The binder covered a surface of a DUF7668 domain-containing protein from Gammaproteobacteria made up of a helical face, a neighbouring strand and the loops around them.

Target sequence: MIDGAESKGGEVEVPVPTVWRPTLVAIVDALVKEEELLLPKVTLQAQETWKDAQQSVRAYGANLKSLPEESWDSSVCIWYGDFWDVLIDLYTEEEGRSDIVLQVHVYEVDDGYRYEIVLVYVP

Starting minibinder, 94 residues: GVKVDVDVDIDGVKIKIVIDGDNELVIVKLDDGDLVMVLVRKIDDKVMVLVSVWKRKDKDKVKVKVKVIVDDKDRDKVVIEVEVGNTKVRIKIQ

The predicted pose of the binder on its target:
């Protein structure tokens, strides 16, 4: 497991730390189930962000599925000075690995992490 | 608020997207499944414009992404033009 502190060289893509994975899976599950986002330590970049993410998934047109363990083999994060930029490869029933990602900013805070949802899009 | 004009030319097909708002998403889905996404975000003193063009139905799966970040007070007359292959993207921020 790679600790975020050792990866803070910037511009380098590294695997997503294991400590974040339960929260990121929960966010993906909320997308799959088309539910309101009611998760501790998870925030939205803007009031519109969750609606926009759902709209992106619908426009993509494939059936999003729960995040499989294999996503962690290709999903990455990068340190941007104040936060981690995390890109999570999403999966669909039709395709397996899709062309869309979930983008999350992860902030280090006094008692752990805050996860800010940014967008679902084709990178 | 922020006003963004986006002109996309995909192999001669021209798309014009106008956004007037600080936090807006517009997605254009073409008959062949191609997607053009424009996201505008104004966060603190920064404006970010993301344009993503994805030609899903072509066997080559050409993807073009343009991300522009500017200070809110310096956004006047920002014009960005990007060409990748046969795809041209022009972004004007006001």
């Amino acid at each position: 497991m790679i600790d975020g502190a050792e990866s803070k060289g910037g511009e380098v893509e590294v695997p997503v730390p294991t400590v974040w994975r339960p929260t990121l899976v929960a966010i993906v599950d909320a997308l799959v189930k088309e539910e309101e986002l009611l998760l501790p330590k998870v925030t939205l970049q803007a009031q519109e962000t969750w609606k926009d993410a759902q709209q992106s998934v619908r426009a993509y047109g494939a059936n999003l599925k729960s995040l499989p363990e294999e996503s962690w083999d290709s999903s990455v994060c990068i340190w941007y000075g104040d936060f981690w930029d995390v890109l999570i490869d999403l999966y669909t029933e039709e395709e397996g690995r899709s062309d869309i990602v979930l983008q999350v900013h992860v902030y280090e805070v006094d008692d752990g992490y805050r996860y800010e949802i940014v967008l679902v899009y084709v990178p | 608020g922020v006003k963004v004009d986006v002109d996309v030319d995909i192999d001669g097909v021209k798309i014009k997207i106008v956004i007037d708002g600080d936090n807006e998403l517009v997605i254009v889905k073409l008959d062949d499944g191609d997607l053009v996404m424009v996201l505008v975000r104004k966060i603190d003193d920064k404006v970010m414009v993301l344009v993503s063009v994805w030609k899903r139905k072509d066997k080559d799966k050409v993807k073009v992404k343009v991300k522009v970040i500017v200070d809110d007070k310096d956004r006047d007359k920002v014009v960005i033009e990007v060409e990748v292959g046969n795809t041209k993207v022009r972004i004007k921020i006001q």

At the start, binder Leu25, Ile27 and Arg41 lay against the target's helical face, from Thr49 to Ala59. Binder Met37, Leu39 and Leu50 covered the target's strand residues Leu119 and Tyr121, while binder Trp54 met target Tyr60, Asp99 and Val122. All structures and effects on binding described here were predicted by computer, not measured in a laboratory.

## Design 1

With Lys29→Trp + Arg56→Met, binding was predicted to be far poorer than for the starting design. Binder Lys29, on a strand, had hydrogen-bonded to the backbone of target Ala59. The binder's loop residue Arg56 had rested on target Tyr60, bonded to its backbone and formed a salt bridge with target Glu95. The variant could not be placed reliably, perhaps for want of these polar links, though neither substitution was tested alone.

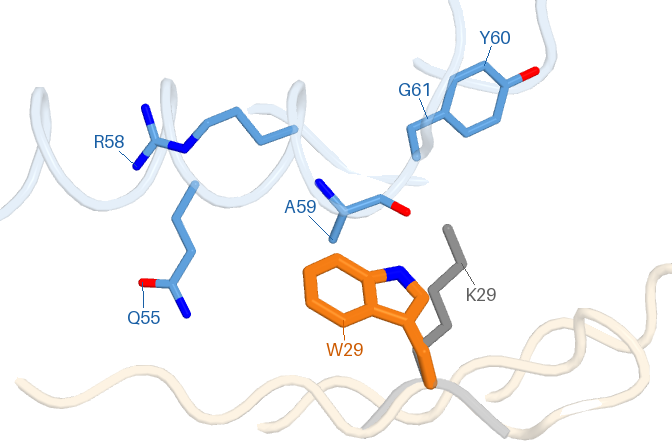
Lys29→Trp laid onto the earlier pose, with the old side chain gray, the new one orange and target residues, including Ala59 and Tyr60, blue. Only one of the repeated predictions is pictured each time, with dashes for its possible hydrogen bonds; the text follows the consensus of the predictions, so the two can differ.

## Design 2

Leu25→His + Ser52→Tyr amounted to a large predicted setback. From the binder's strands, Leu25 had leaned on target Asp52 and Ser52 had hydrogen-bonded to the backbone of target Val122. No dependable binding mode emerged, and either new ring may have fitted badly.

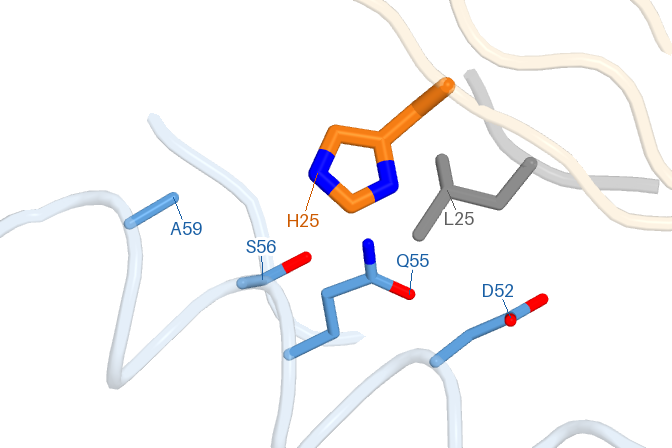
Leu25→His beside target Asp52, Gln55 and Ser56.

## Design 3

With Ile80→Lys in place, computed binding rose. Binder Ile80, on a strand outside the main interface, had made no consistent contact, and the lysine only grazed target Ile2. So faint a contact did not explain the gain. This design became the incumbent.

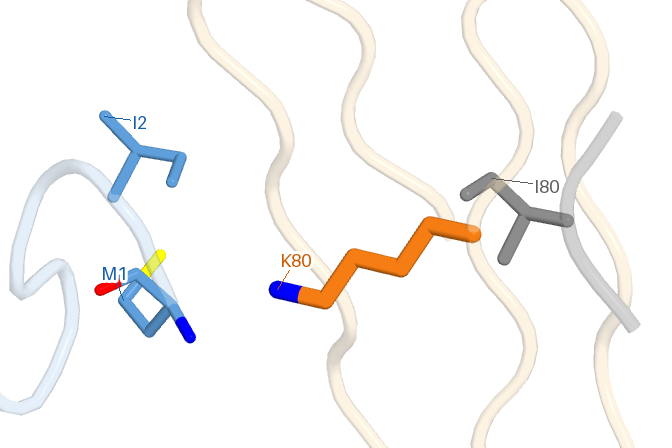
Ile80→Lys with target Met1 and Ile2.

## Design 4

Once Lys65→Asn was introduced, the modelled interaction strengthened. In the incumbent, the binder's strand residue Lys65 had only brushed target Tyr121. Asn65 hydrogen-bonded to the backbone of target Val122 and sat against target Pro123, while binder Lys61 regained a salt bridge with target Asp99 seen at the start. A short amide may have suited the end of the target chain better than a long, flexible lysine. Asn65 was carried forward.

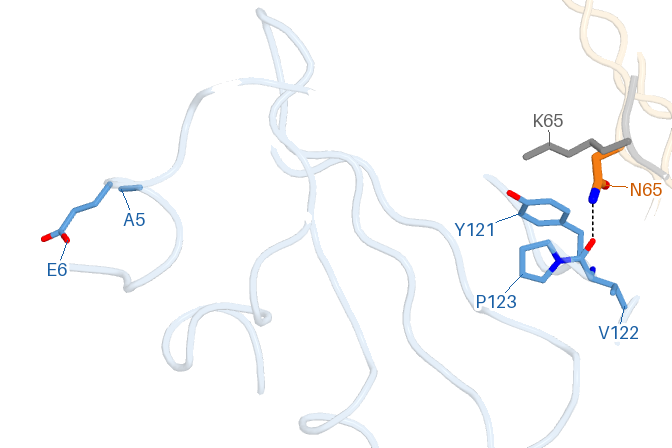
Lys65→Asn near target Tyr121, Val122 and Pro123.

## Design 5

With Ser52→Thr, predicted binding came out weaker than for the incumbent. The serine's hydrogen bond to the backbone of target Val122 gave way to glancing contact with target Tyr121 and Val122. Binder Trp54 exchanged target Ser56 and Tyr121 for Asp99, and binder Leu35 left target Ala59. The added methyl group may have unsettled nearby packing in this background, and the serine stayed.

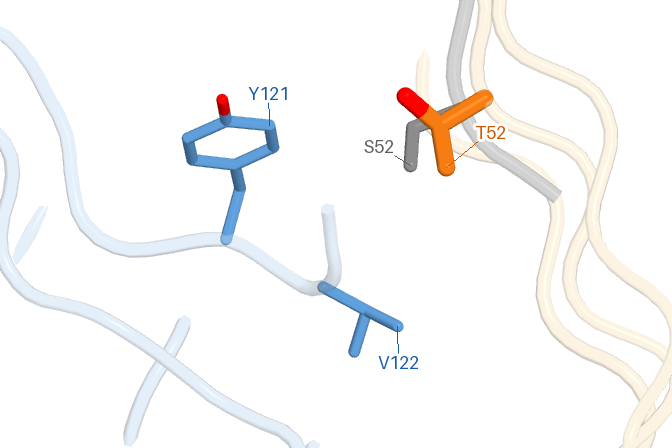
Ser52→Thr next to target Tyr121 and Val122.

## Design 6

As for Ile27→Trp + Arg56→Glu, the binder ended up with far worse predicted binding. On its strand, Trp27 kept the isoleucine's contacts with target Gln55 and Ala59 and added packing and a hydrogen bond to target Ser56. Glu56, however, lost the arginine's packing on target Tyr60 and its bonds to the Ala59 and Tyr60 backbone. Binder Trp54 and Leu35 changed contacts as in design 5. Glutamate cannot donate hydrogen bonds as arginine does, but the bulky tryptophan may also have contributed.

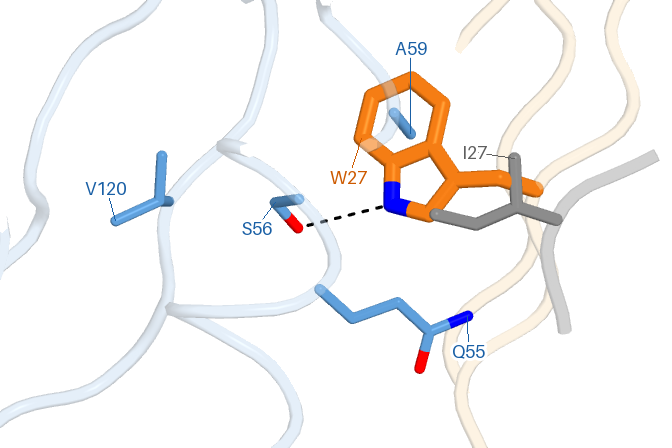
Ile27→Trp among target Gln55, Ser56 and Ala59.

## Design 7

If Leu39→Arg was made, binding was expected to be much poorer. Binder Leu39 had reached from its strand to target Leu119, and the variant found no credible placement. A charged group probably sat badly against that nonpolar side chain.

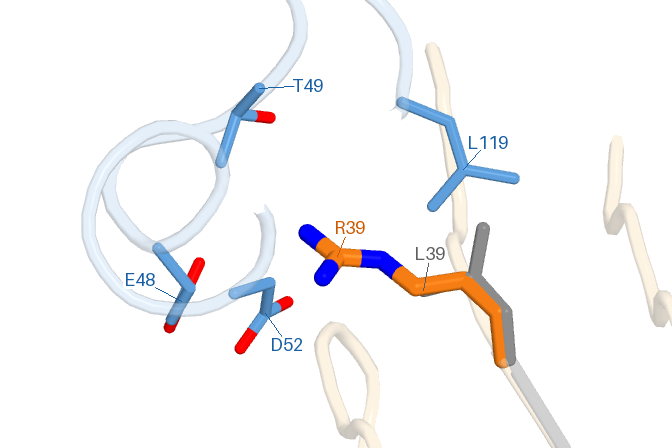
Leu39→Arg laid onto the earlier pose, with target Glu48, Asp52 and Leu119.

## Design 8

The prediction for Ile27→Leu + Ser52→Thr was an improvement. Binder Leu27 kept target Gln55 but released Ala59, while Thr52 traded the serine's backbone hydrogen bond for packing against target Tyr121. Binder Met37 gained contact with target Leu119, and binder Asn65 lost its bond to target Val122.

Threonine alone had hurt the same incumbent, so Leu27 appeared to make the difference in its presence, although leucine was never tried alone. Moving the side chain's branch away from the backbone may have let the sheet settle differently. Both substitutions were kept.

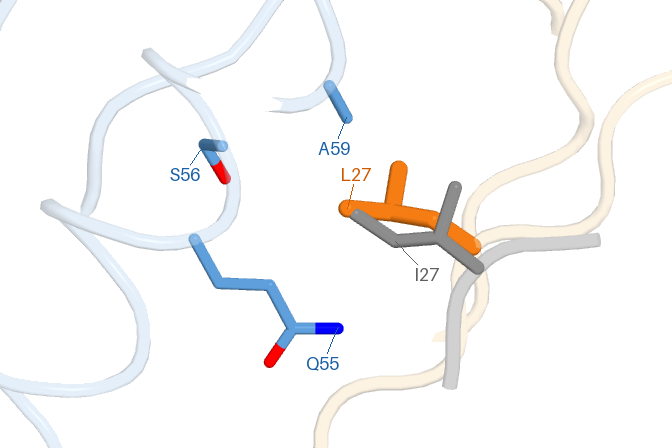
Ile27→Leu facing target Gln55, Ser56 and Ala59.

## Design 9

With Arg41→His in place, modelled binding fell steeply. The binder's strand residue Arg41 had lain against target Ala46, hydrogen-bonded to target Thr49 and formed a salt bridge with target Asp52. The variant's position was uncertain. Histidine, shorter and mostly uncharged, presumably could not maintain that network.

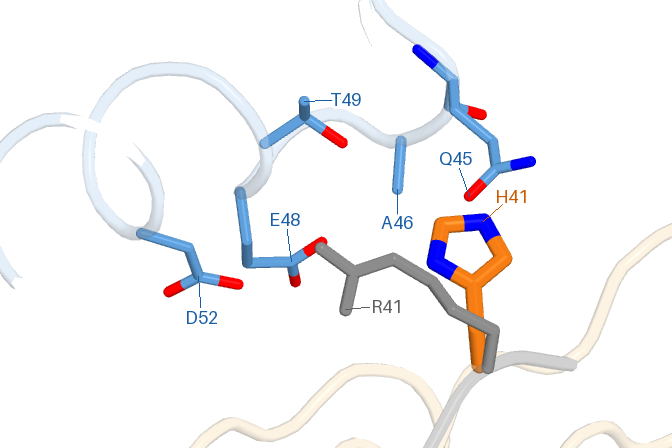
Arg41→His laid onto the earlier pose, with target Ala46, Thr49 and Asp52.

## Design 10

Once Leu25→Arg was introduced, the computed interaction weakened greatly. Binder Leu25 had rested against target Asp52, and no trustworthy complex was obtained with arginine. That aspartate already paired with binder Arg41, so another long, positive side chain may have brought crowding and repulsion.

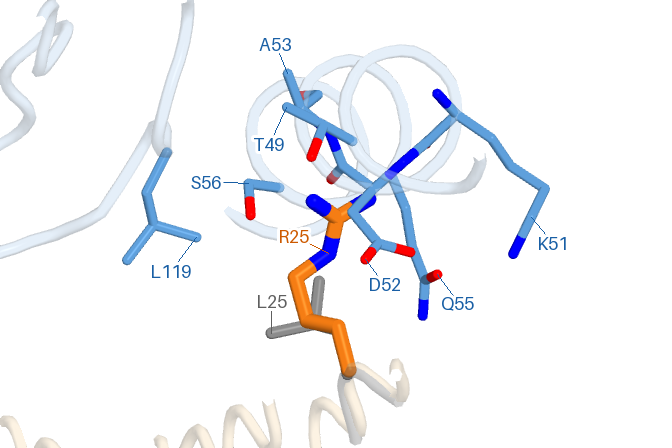
Leu25→Arg laid onto the earlier pose, with target Lys51, Asp52 and Gln55.

## Design 11

With Arg56→Tyr + Lys61→Arg, predicted binding came out far weaker than for the incumbent. Both were binder loop positions: Arg56 had held target Tyr60 through packing and a backbone hydrogen bond, and Lys61 had paired with target Asp99. The variant had no reliable orientation. Position 56 lost its charge whereas position 61 kept it, but their effects could not be separated.

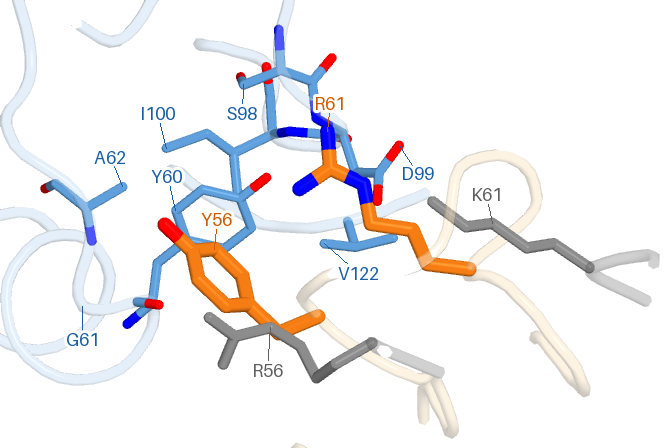
Arg56→Tyr + Lys61→Arg laid onto the earlier pose, with target Tyr60 and Asp99.

## Design 12

As for Leu25→Val + Leu50→Ile, the binder was modelled as binding much worse. The leucines had touched target Asp52 and Tyr121, respectively, and their replacements' contacts could not be established. Both substitutions kept these strand positions hydrophobic, which suggested that reach or shape mattered at one or both.

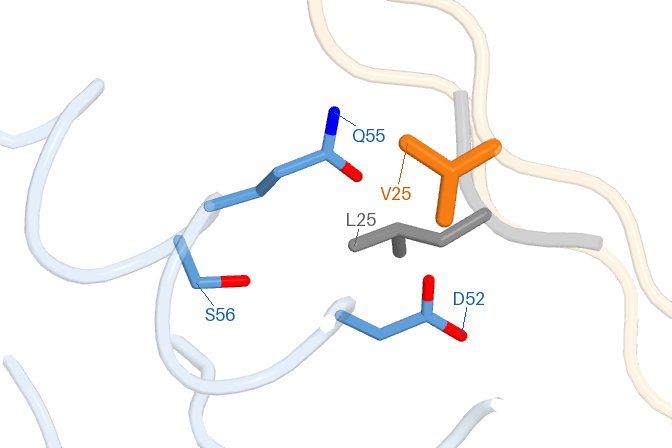
Leu25→Val alongside target Asp52, Gln55 and Ser56.

## Design 13

If Leu39→Lys was made, far poorer binding was expected. Binder Leu39 had covered target Leu119, and lysine, like arginine before it, left the complex ill defined. Together these single substitutions pointed to a need for nonpolar packing here, despite acidic target residues nearby.

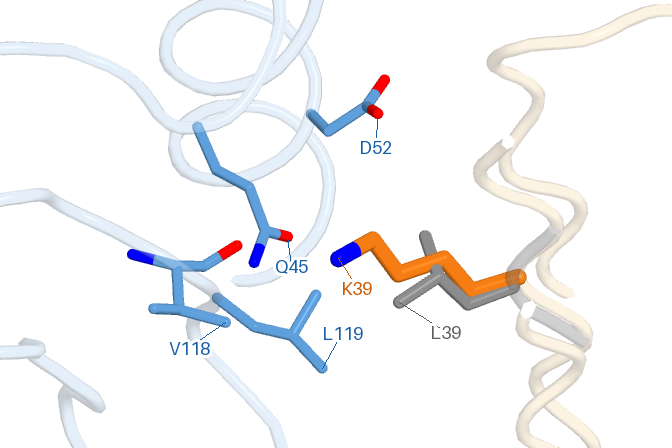
Leu39→Lys laid onto the earlier pose, with target Asp52 and Leu119.

## Design 14

Arg41→Met amounted to a major predicted setback, with no convincing arrangement on the target. Methionine retained much of arginine's length but could not replace its salt bridge to target Asp52 or donate a hydrogen bond to target Thr49. A long side chain alone seemed insufficient.

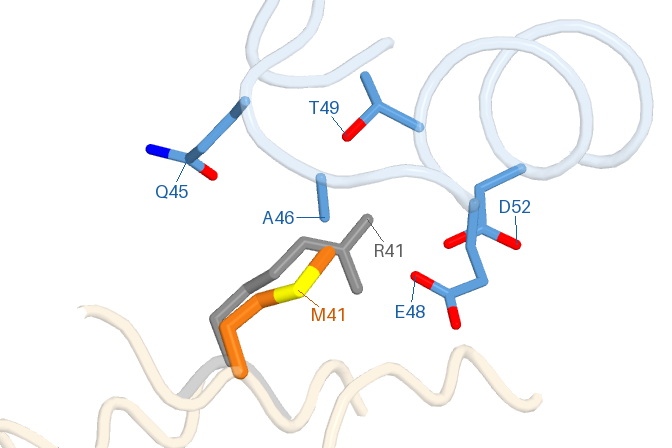
Arg41→Met laid onto the earlier pose, with target Ala46, Thr49 and Asp52.

## Design 15

With Leu25→Phe + Leu27→Ile in place, computed binding fell sharply. Phe25 kept target Asp52 and added Ser56 and Leu119, while Ile27 kept target Gln55 and added Ser56 and Ala59. Binder Lys29 bonded to the backbone of target Ala59, and binder Lys63 reached target Val122. However, binder Thr52 lost target Tyr121 and binder Trp54 lost target Ser56. The contacts did not readily explain so large a fall, though the design did restore the Ile27 and Thr52 pairing of design 5.

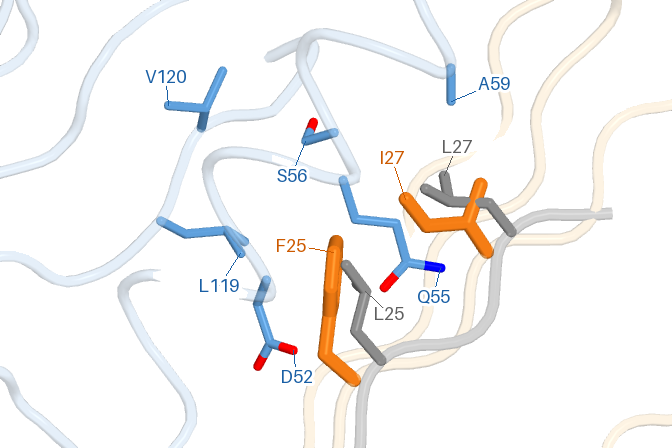
Leu25→Phe + Leu27→Ile with target Asp52, Gln55, Ser56 and Leu119.

## Design 16

Once Arg41→Ala was introduced, the predicted interaction weakened severely, and the binder could not be positioned with confidence. A methyl group offered neither the arginine's reach toward target Ala46 nor its polar links to target Thr49 and Asp52. As with histidine and methionine, the missing guanidinium group was the likely cause.

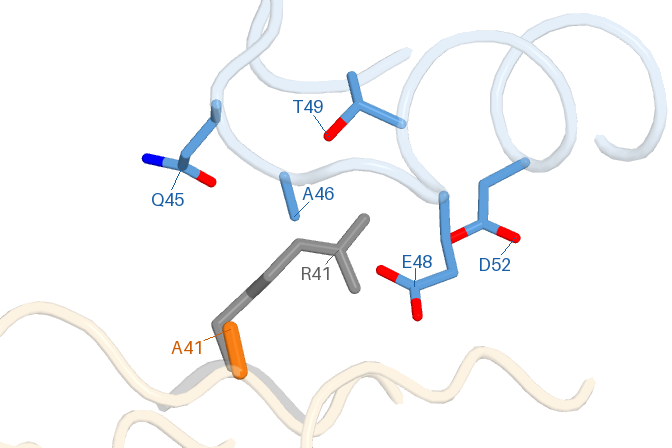
Arg41→Ala laid onto the earlier pose, with target Ala46, Thr49 and Asp52.

## The final design and the target's preferences

Design 8 was the best overall. It carried Ile27→Leu + Ser52→Thr + Lys65→Asn + Ile80→Lys and was predicted to bind far better than the start, with a confidently modelled interface.

Final sequence: GVKVDVDVDIDGVKIKIVIDGDNELVLVKLDDGDLVMVLVRKIDDKVMVLVTVWKRKDKDKVKVNVKVIVDDKDRDKVVKEVEVGNTKVRIKIQ

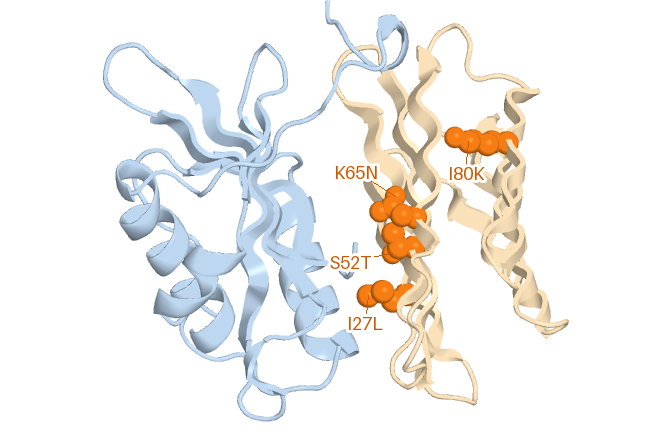
The whole final complex, with the target pale blue, the binder pale orange and side chains that differ from the start as orange spheres.

The predictions favored a largely hydrophobic sheet bordered by well-placed positive charges. Single substitutions gave the clearest support to binder Arg41, paired with target Thr49 and Asp52, and to binder Leu25 and Leu39, against target Asp52 and Leu119. Binder Met37, Leu50 and Trp54 supplied nonpolar packing around target Tyr121, while binder Arg56 and Lys61 engaged target Tyr60 and Asp99, although none of these was varied alone.

The predictions also favored leucine at binder position 27, with Thr52 appearing in an improved design only beside it. Binder Asn65 and Lys80 each helped when introduced, yet neither held a steady contact in the final complex. The changes to avoid were removing binder Arg41 and putting positive charge at binder position 25 or 39. On the less direct evidence of paired substitutions, the predictions also discouraged replacing binder Arg56 or reshaping binder Leu25, even with another hydrophobic side chain.